The binder covers a surface of a DinB-like domain-containing protein from Actinomycetes where several helices meet the surrounding loops. The helices offer mostly polar and charged side chains, and the loops add aromatic rings and accessible backbone groups.

Target sequence: MNSLEVLKDLAARPGQAADYFWDDLDPAALGAHPGGHPNSVAWLIWHAARETDAQIAPLAGARQVWTAQGFDRRFDLGDVDLGYEGMGLGQDAAAARAVRVPETGEGKALLREYFDAVFQMTSEWIGTLGENDLDRVIDESWDPPVTLGVRLISAIDDAAQHVGQAAYIAGMPEVP

Starting binder, a 64-residue minibinder: GKHPAAASDLKQHVLGIITDPDLSDDEVREKLAELFEKHGLGEQFERVIAENPDVKQAVYDRFI

Folding the sequences together gives this model.
Amino acid sequence: MNSLEVLKDLAARPGQAADYFWDDLDPAALGAHPGGHPNSVAWLIWHAARETDAQIAPLAGARQVWTAQGFDRRFDLGDVDLGYEGMGLGQDAAAARAVRVPETGEGKALLREYFDAVFQMTSEWIGTLGENDLDRVIDESWDPPVTLGVRLISAIDDAAQHVGQAAYIAGMPEVP
Amino acid sequence: GKHPAAASDLKQHVLGIITDPDLSDDEVREKLAELFEKHGLGEQFERVIAENPDVKQAVYDRFI
């Protein structure tokens, strides 16, 4: 298994983690805030997709899926402070709570459709890379400078962690 | 200046600061303030910690 095959396998893991709980998820659970925590299932899945989209699409030479495929309009969050680069970082609690989709089958599907489109773009783009691309420095503003491989690992890992948090919420007794 | 889309790298540096066993709470706050100011997030950091005085938890909740 070469490094690109490893990364492509890794890139499939957030969707597999979501598959564990998604089909049985009651749409009412999308907006649940157990313990009063502002990060709902909707926020967590949206954030996982947004942080991957915003970081990967420009490296792939593409517009973000969010705007290019009209998800910005469909989510209809224009009045919400979406934080750093529109991905949720630095939002206060009220802004994080305001990130939601309708608690319906349609809202659940919208959220998953965006998430899937982002990880499809990521997986397809990894398939175009050569192994030597992974060592290319793509951001010199950090110490050490960030390579393409490190950025890919970090974005996918972050998404998987947030999907894991969503799965935990979905299994809690007080969540529908 | 324009801040690059570097959420993953920012998160990694934040995690390094808040998990460092050699840093006092004051040192953690100072290093986080410096990091966030450098990346144009100083106002967001101050707002987040004003909302929740448990700095490590507040930062984890809103930036990780």

All structures and mutation effects described here come from computational prediction rather than measurement. Each variant is compared with the template, the best design so far, and replaces it only by ranking better. Mutations always refer to the binder.

In the starting model, the binder's first helix meets target H47, Q55, W142, R151 and D158. Its third helix lies along the target loop containing Y84 and G90, and its C-terminal end reaches target H37, N39 and H162.

P4R/Q44N is predicted to be strongly damaging. Binder P4, in the N-terminal loop, has no steady contact, and Q44, in the third helix, only grazes target G90. The variant cannot be placed reliably on the target, and these sparse original contacts do not explain why.

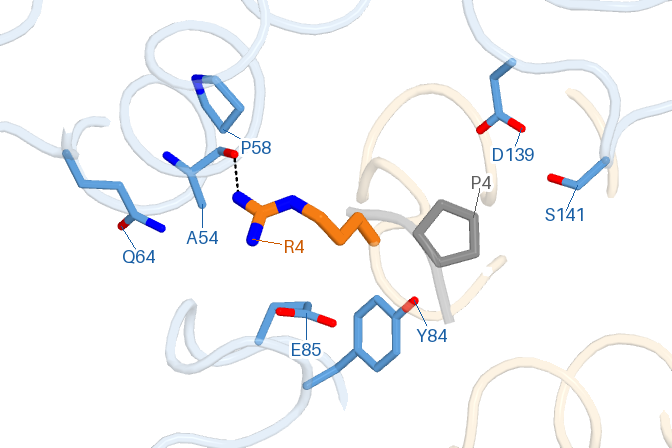
P4R near target A54, Y84 and E85, with the old side chain in gray, the new one in orange and target residues in blue. Only one of the repeated predictions is pictured each time, with dashes for its possible hydrogen bonds; the text goes by what most predictions agree on, which may be fewer bonds.

H3S/Q44N also ranks far worse. Binder H3 is another loop residue without a stable partner, and again no dependable binding mode emerges. Both variants so far share Q44N, but neither separates its effect from that of the accompanying mutation.

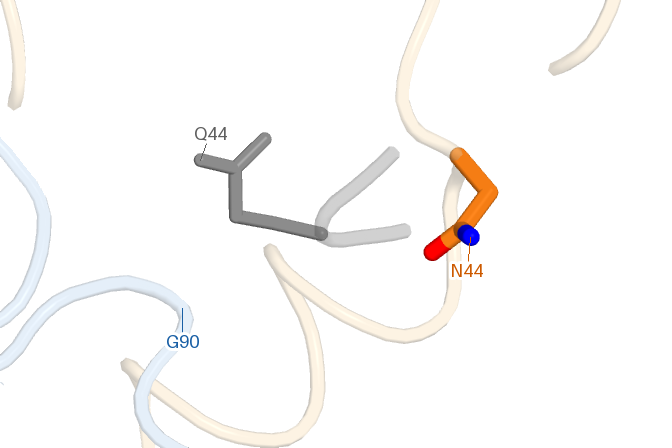
Q44N beside target G90, with the variant laid onto the template's pose.

Q44N/E46R is predicted to be beneficial and becomes the template. Binder N44 packs against target G90 and hydrogen bonds to its backbone, which the longer glutamine hardly reached. Glycine has no side chain to obstruct a short amide, so the pairing is plausible. Position 46, also in the third helix, makes no steady contact before or after its charge reversal, while binder E51 gains packing on target D92. Q44N can evidently be accommodated, although the gain belongs to the pair.

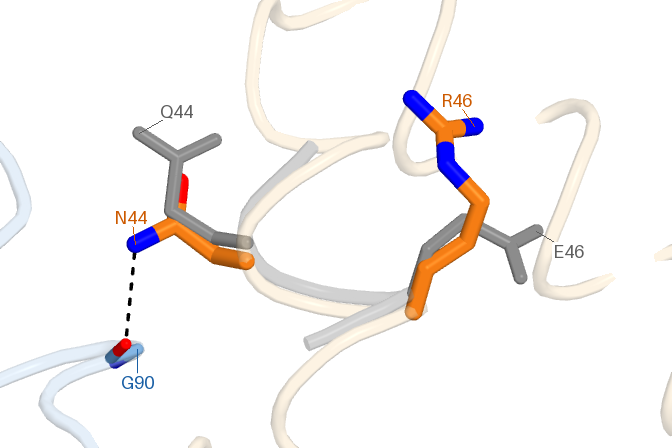
Q44N and E46R, with target G90.

For D9A/R62L, the predicted effect is strongly negative. In the first helix, binder D9 forms a salt bridge with target R151 and packs on W142 and V146, despite the like charge of nearby D139. In the fourth, binder R62 hydrogen bonds to target N39 and the backbone of G90 and Q91. Both replacements remove polar side chains, which may explain why the model settles on no clear pose.

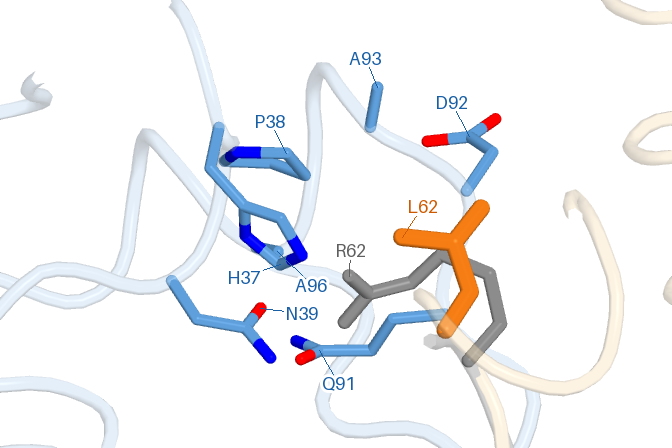
R62L near target N39, Q91 and D92.

P4R/Q12R ranks far better and is carried forward, giving a template with P4R/Q12R/Q44N/E46R. Where proline had no partner, binder R4 packs on target Y84 and E85 and forms a salt bridge with E85. In the first helix, R12 gives up the glutamine's hydrogen bond to target S154 and only brushes V146, V150 and S154.

Neighboring contacts shift too. Binder A5 gains a backbone hydrogen bond to target Y84, L10 packs on that ring, and D9 hydrogen bonds to target W142. Binder A5, A6 and S8 lose packing on target A54, W142 and S154, respectively. The salt bridge is an attractive explanation, but P4R fared poorly in the first variant, which lacked Q12R and E46R, so its value appears to depend on context.

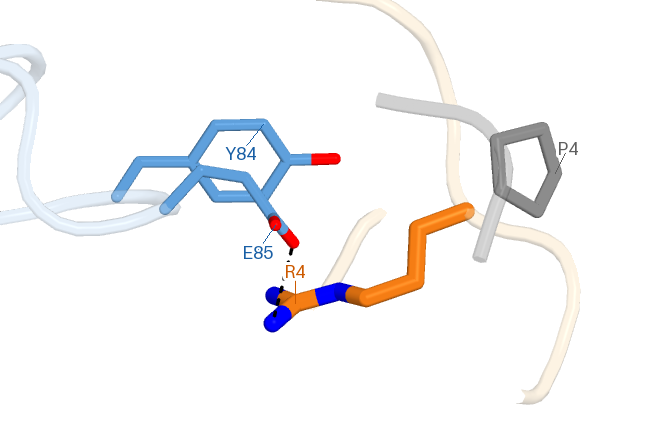
P4R with target Y84 and E85, the old binder laid onto the new pose.

S8V/F63Q is predicted to be highly deleterious, leaving the binder's position uncertain. In the template, binder S8 hydrogen bonds to target Q55 through both side chain and backbone, and F63, in the fourth helix, rests on target G90. Valine lacks the hydroxyl and glutamine lacks the flat ring, so either loss could contribute.

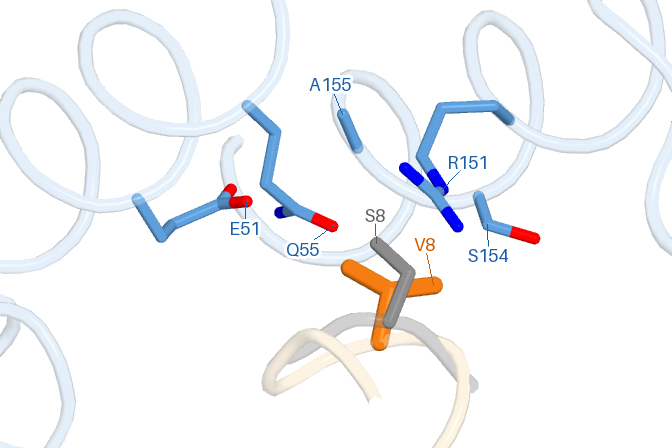
S8V near target Q55, S154 and A155.

H39L/F63L ranks far below the template. Binder H39, in the second helix, packs on target W142, while F63 covers target G90. No reliable complex is obtained with the two leucines, suggesting that hydrophobicity alone may not replace a planar ring at one or both sites.

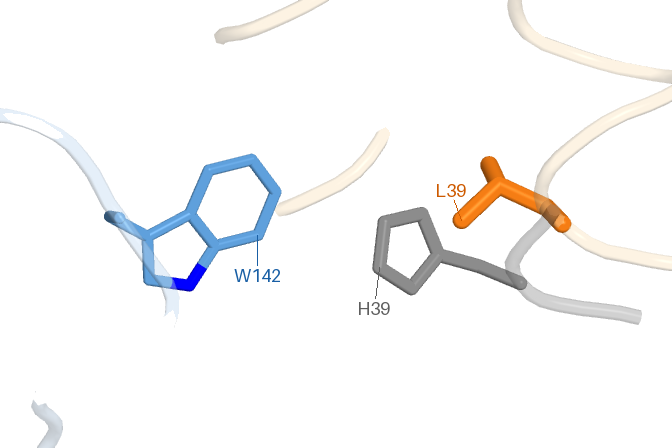
H39L beside target W142, with the variant laid onto the template's pose.

The predicted effect of R4E/D9W is strongly negative, and the variant finds no convincing placement. Glutamate at binder position 4 would face target E85 with a like charge. Tryptophan at position 9 removes the acid that pairs with target R151 and adds bulk beside W142. The variant thus gives up a salt bridge at each site.

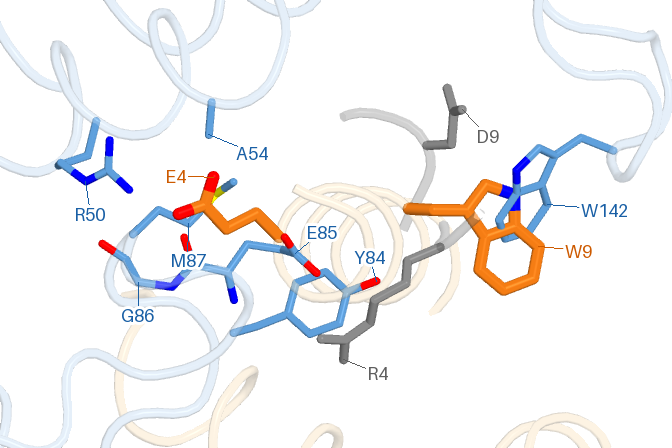
R4E and D9W near target Y84, E85 and W142, laid onto the template's pose.

R47K/R62S is predicted to be severely damaging. Binder R47, in the third helix, packs on target D92 and forms a salt bridge with it, whereas lysine scarcely reaches it despite keeping the charge. S62 retains the bonds to the backbone of target G90 and Q91 but loses the one to N39. Binder D9 also loses its hydrogen bond to target W142, and L10 its packing on Y84. New contacts, including one from binder K38 to the backbone of target S141, apparently do not compensate.

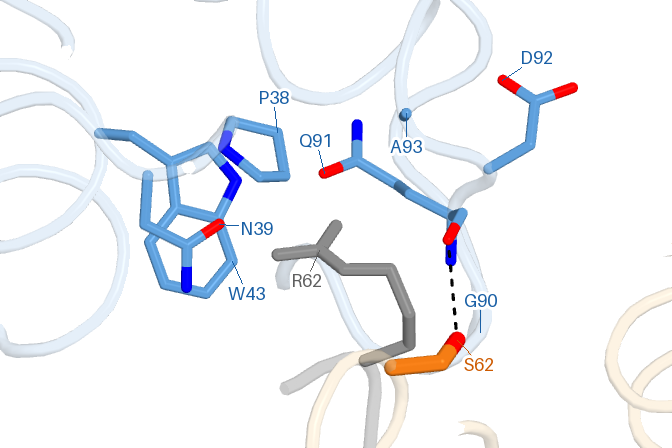
R62S with target N39, G90 and Q91.

K11S/R62M likewise ranks far worse. From the first helix, binder K11 hydrogen bonds to target H47, packs on L89 and forms a salt bridge with D158; the short, neutral serine keeps only a faint touch on L89. M62 preserves the backbone pairing with target G90 but not the bonds to N39 and Q91. The ranking falls even though binder R47 gains a salt bridge with target D81, consistent with a need for long, basic side chains at one or both mutated positions.

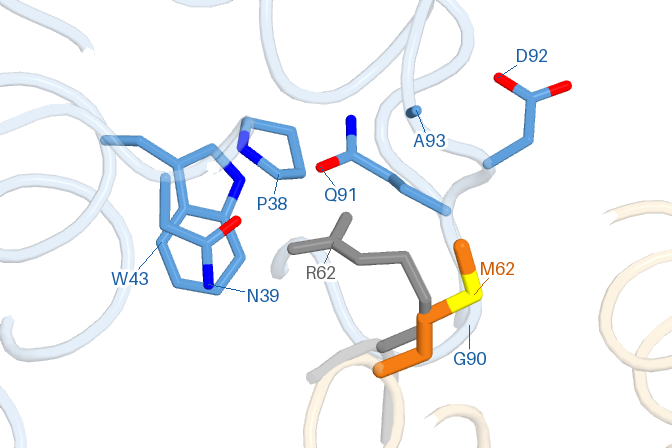
R62M with target N39, G90 and Q91.

L41K/D61Y is predicted to be strongly deleterious and yields no trustworthy pose. Binder L41, in the third helix, packs on target Y84, a nonpolar contact that a charged lysine may suit less well. Binder D61, in the fourth helix, packs on and hydrogen bonds to target H37, and tyrosine is unlikely to reproduce that short polar link.

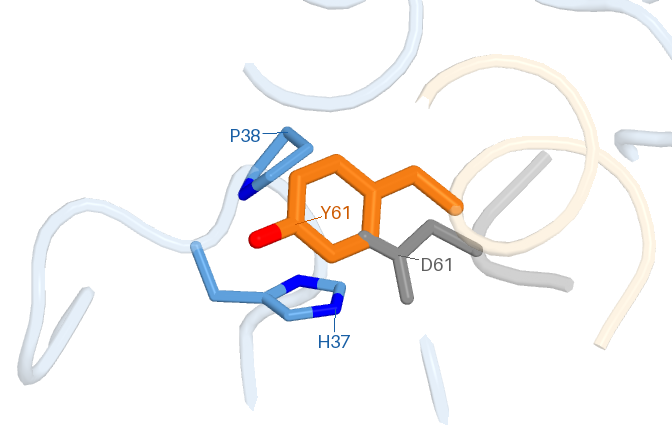
D61Y near target H37 and P38.

N44H/E51L ranks worse, though less sharply. Histidine at binder position 44 still packs on target G90 but loses the hydrogen bond. Binder E51, in the third helix, packs on target D92 and hydrogen bonds to the backbone of A93, whereas leucine makes no lasting contact. Binder D61 also loses its backbone bond to target N39. Relieving the like-charge pairing of E51 with D92 seems insufficient to offset these losses.

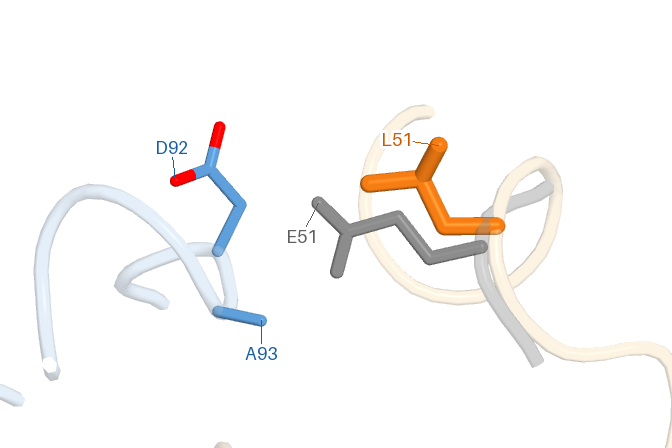
E51L with target D92 and A93.

For R4H/H13W, the predicted effect is markedly negative, with no well-defined complex. Histidine at binder position 4 is shorter than arginine and mostly uncharged, making it a poorer partner for target E85. Binder H13, in the first helix, packs on target W142, where the larger tryptophan may not fit.

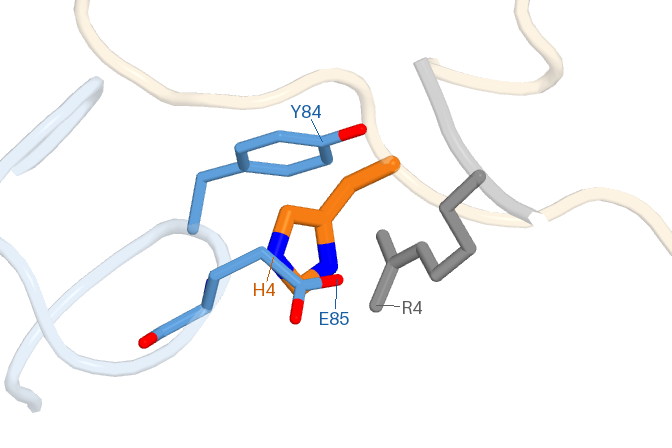
R4H beside target Y84 and E85, with the variant laid onto the template's pose.

R12K/I64M is predicted to be very damaging, and the binder's placement becomes unreliable. Binder R12 has only glancing contacts with target V146, V150 and S154, and the terminal I64 hydrogen bonds to target H162 through its backbone. Both mutations are conservative, and the contacts do not account for so large an effect.

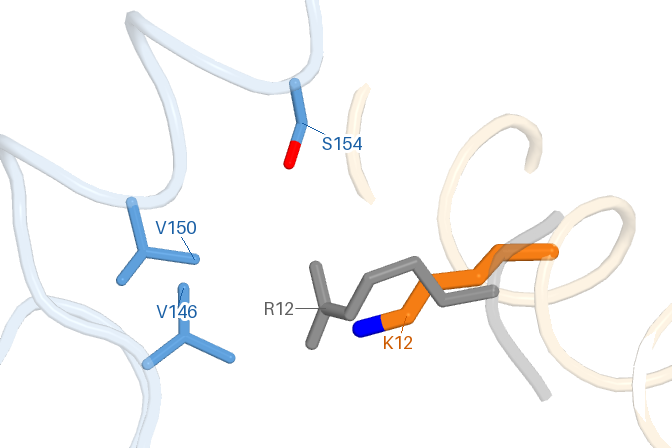
R12K near target V146, V150 and S154, with the variant laid onto the template's pose.

H3R/I64F falls far behind the template. Binder H3 hydrogen bonds to target D139 in this template, but arginine makes no steady contact despite its complementary charge. F64 loses the backbone bond to target H162 and only skims it. Elsewhere, binder K11 loses its salt bridge with target D158, and D61 its hydrogen bond to H37, suggesting that changes at the termini can disturb contacts further in.

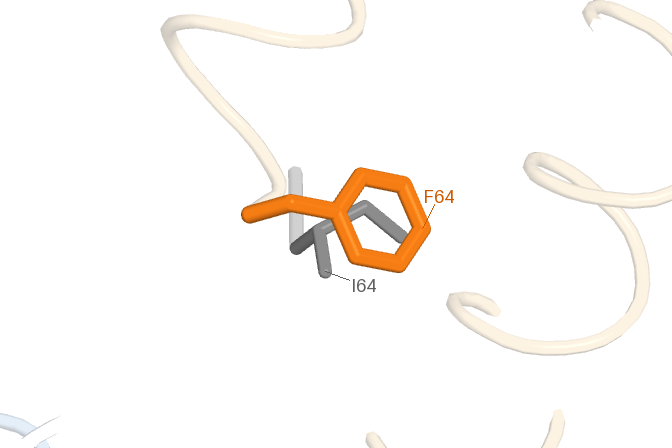
I64F, with no target residue close enough to be drawn.

R4Y/S8A is predicted to be highly deleterious. Binder Y4 packs on target P58 and L59 instead of Y84 and E85, so the salt bridge disappears. A8 keeps the backbone bond to target Q55 and packs on S154, but has no hydroxyl for the side-chain bond. Binder D9 loses its hydrogen bond to target W142, and L10 leaves Y84. The added packing appears to be a poor exchange for these interactions.

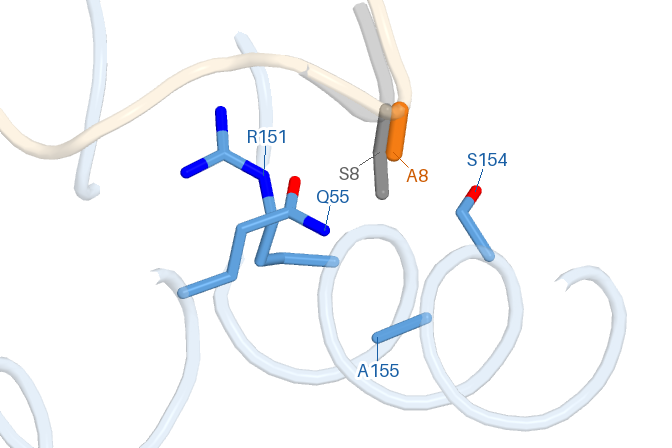
S8A with target Q55 and S154.

With K11T/E51H, the ranking is far worse and no credible pose remains. Threonine at binder position 11, like serine, lacks the reach and charge to pair with target D158. Histidine at position 51 replaces the carboxylate that bonds to the backbone of target A93, and may contribute as well.

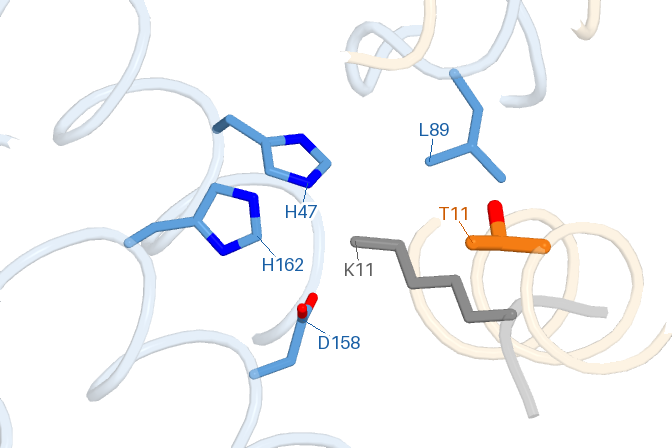
K11T near target H47, L89 and D158, with the variant laid onto the template's pose.

L41A/R47H has a strongly negative predicted effect, and the model cannot position it with confidence. Alanine at binder position 41 offers little surface to target Y84, while histidine at binder position 47 is unlikely to maintain the salt bridge with target D92.

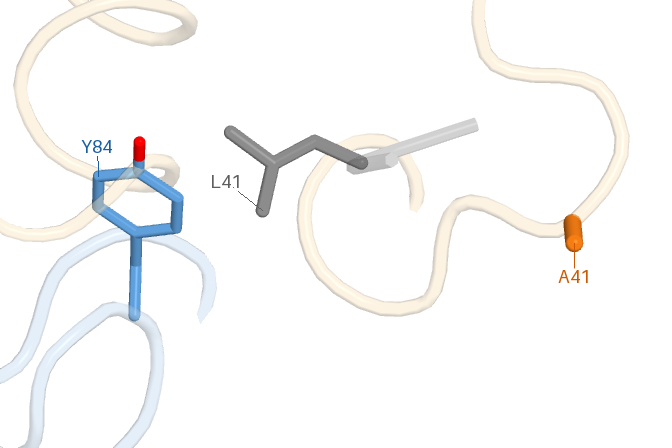
L41A beside target Y84, with the variant laid onto the template's pose.

H39F/L41Y is predicted to be severely damaging and also lacks a dependable pose. The original binder residues pack on target W142 and Y84, respectively. Aromatic replacements might seem suited to these rings, but the result suggests that size and shape matter, or that the polar imidazole of H39 has a role the contacts do not reveal.

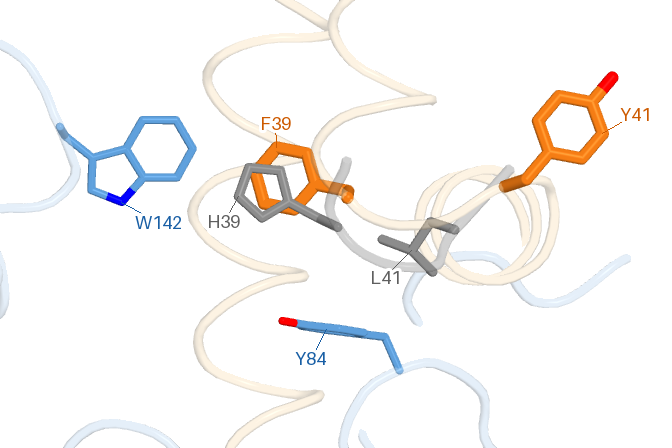
H39F and L41Y with target W142 and Y84, laid onto the template's pose.

The best design overall is the starting binder with P4R/Q12R/Q44N/E46R. It ranks far better than the start and has a confidently predicted interface.

Final sequence: GKHRAAASDLKRHVLGIITDPDLSDDEVREKLAELFEKHGLGENFRRVIAENPDVKQAVYDRFI

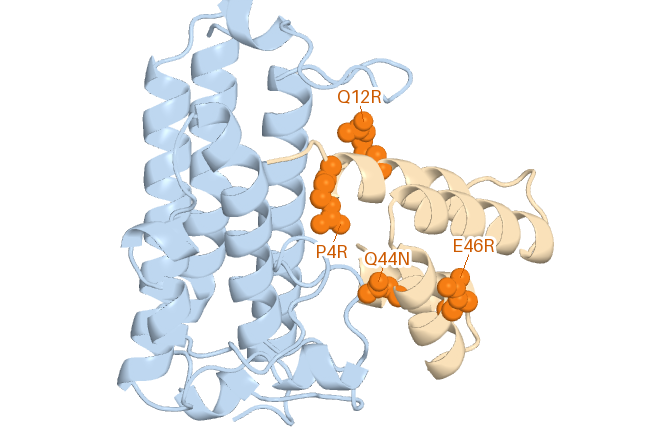
The final complex, with the target in pale blue, the binder in pale orange and the side chains that differ from the start as orange spheres.

Because mutations were made in pairs, the preferences at individual positions remain inferences. Near the binder's N-terminus, the predictions favor arginine at position 4 for target E85, a small hydroxyl at 8 for target Q55, an acid at 9 for target R151 and a long, basic side chain at 11 for target D158 and H47. Target W142 is best matched by the existing H13 and H39, and target Y84 by L41, with binder L10 touching both rings.

Further along the binder, the predictions favor a short amide at 44 and a phenyl ring at 63 against target G90, arginine at 47 for target D92, and glutamate at 51 for the backbone of target A93. Binder D61, R62 and the backbone of I64 supply hydrogen bonds to target H37, N39 and H162, respectively. The arginines at 12 and 46 accompany the gains without an evident contact to explain them. The changes to avoid, on these predictions, are shortening or neutralizing salt-bridge partners, trading hydrogen bonds for nonpolar packing, and enlarging the side chains that meet the target's aromatic rings.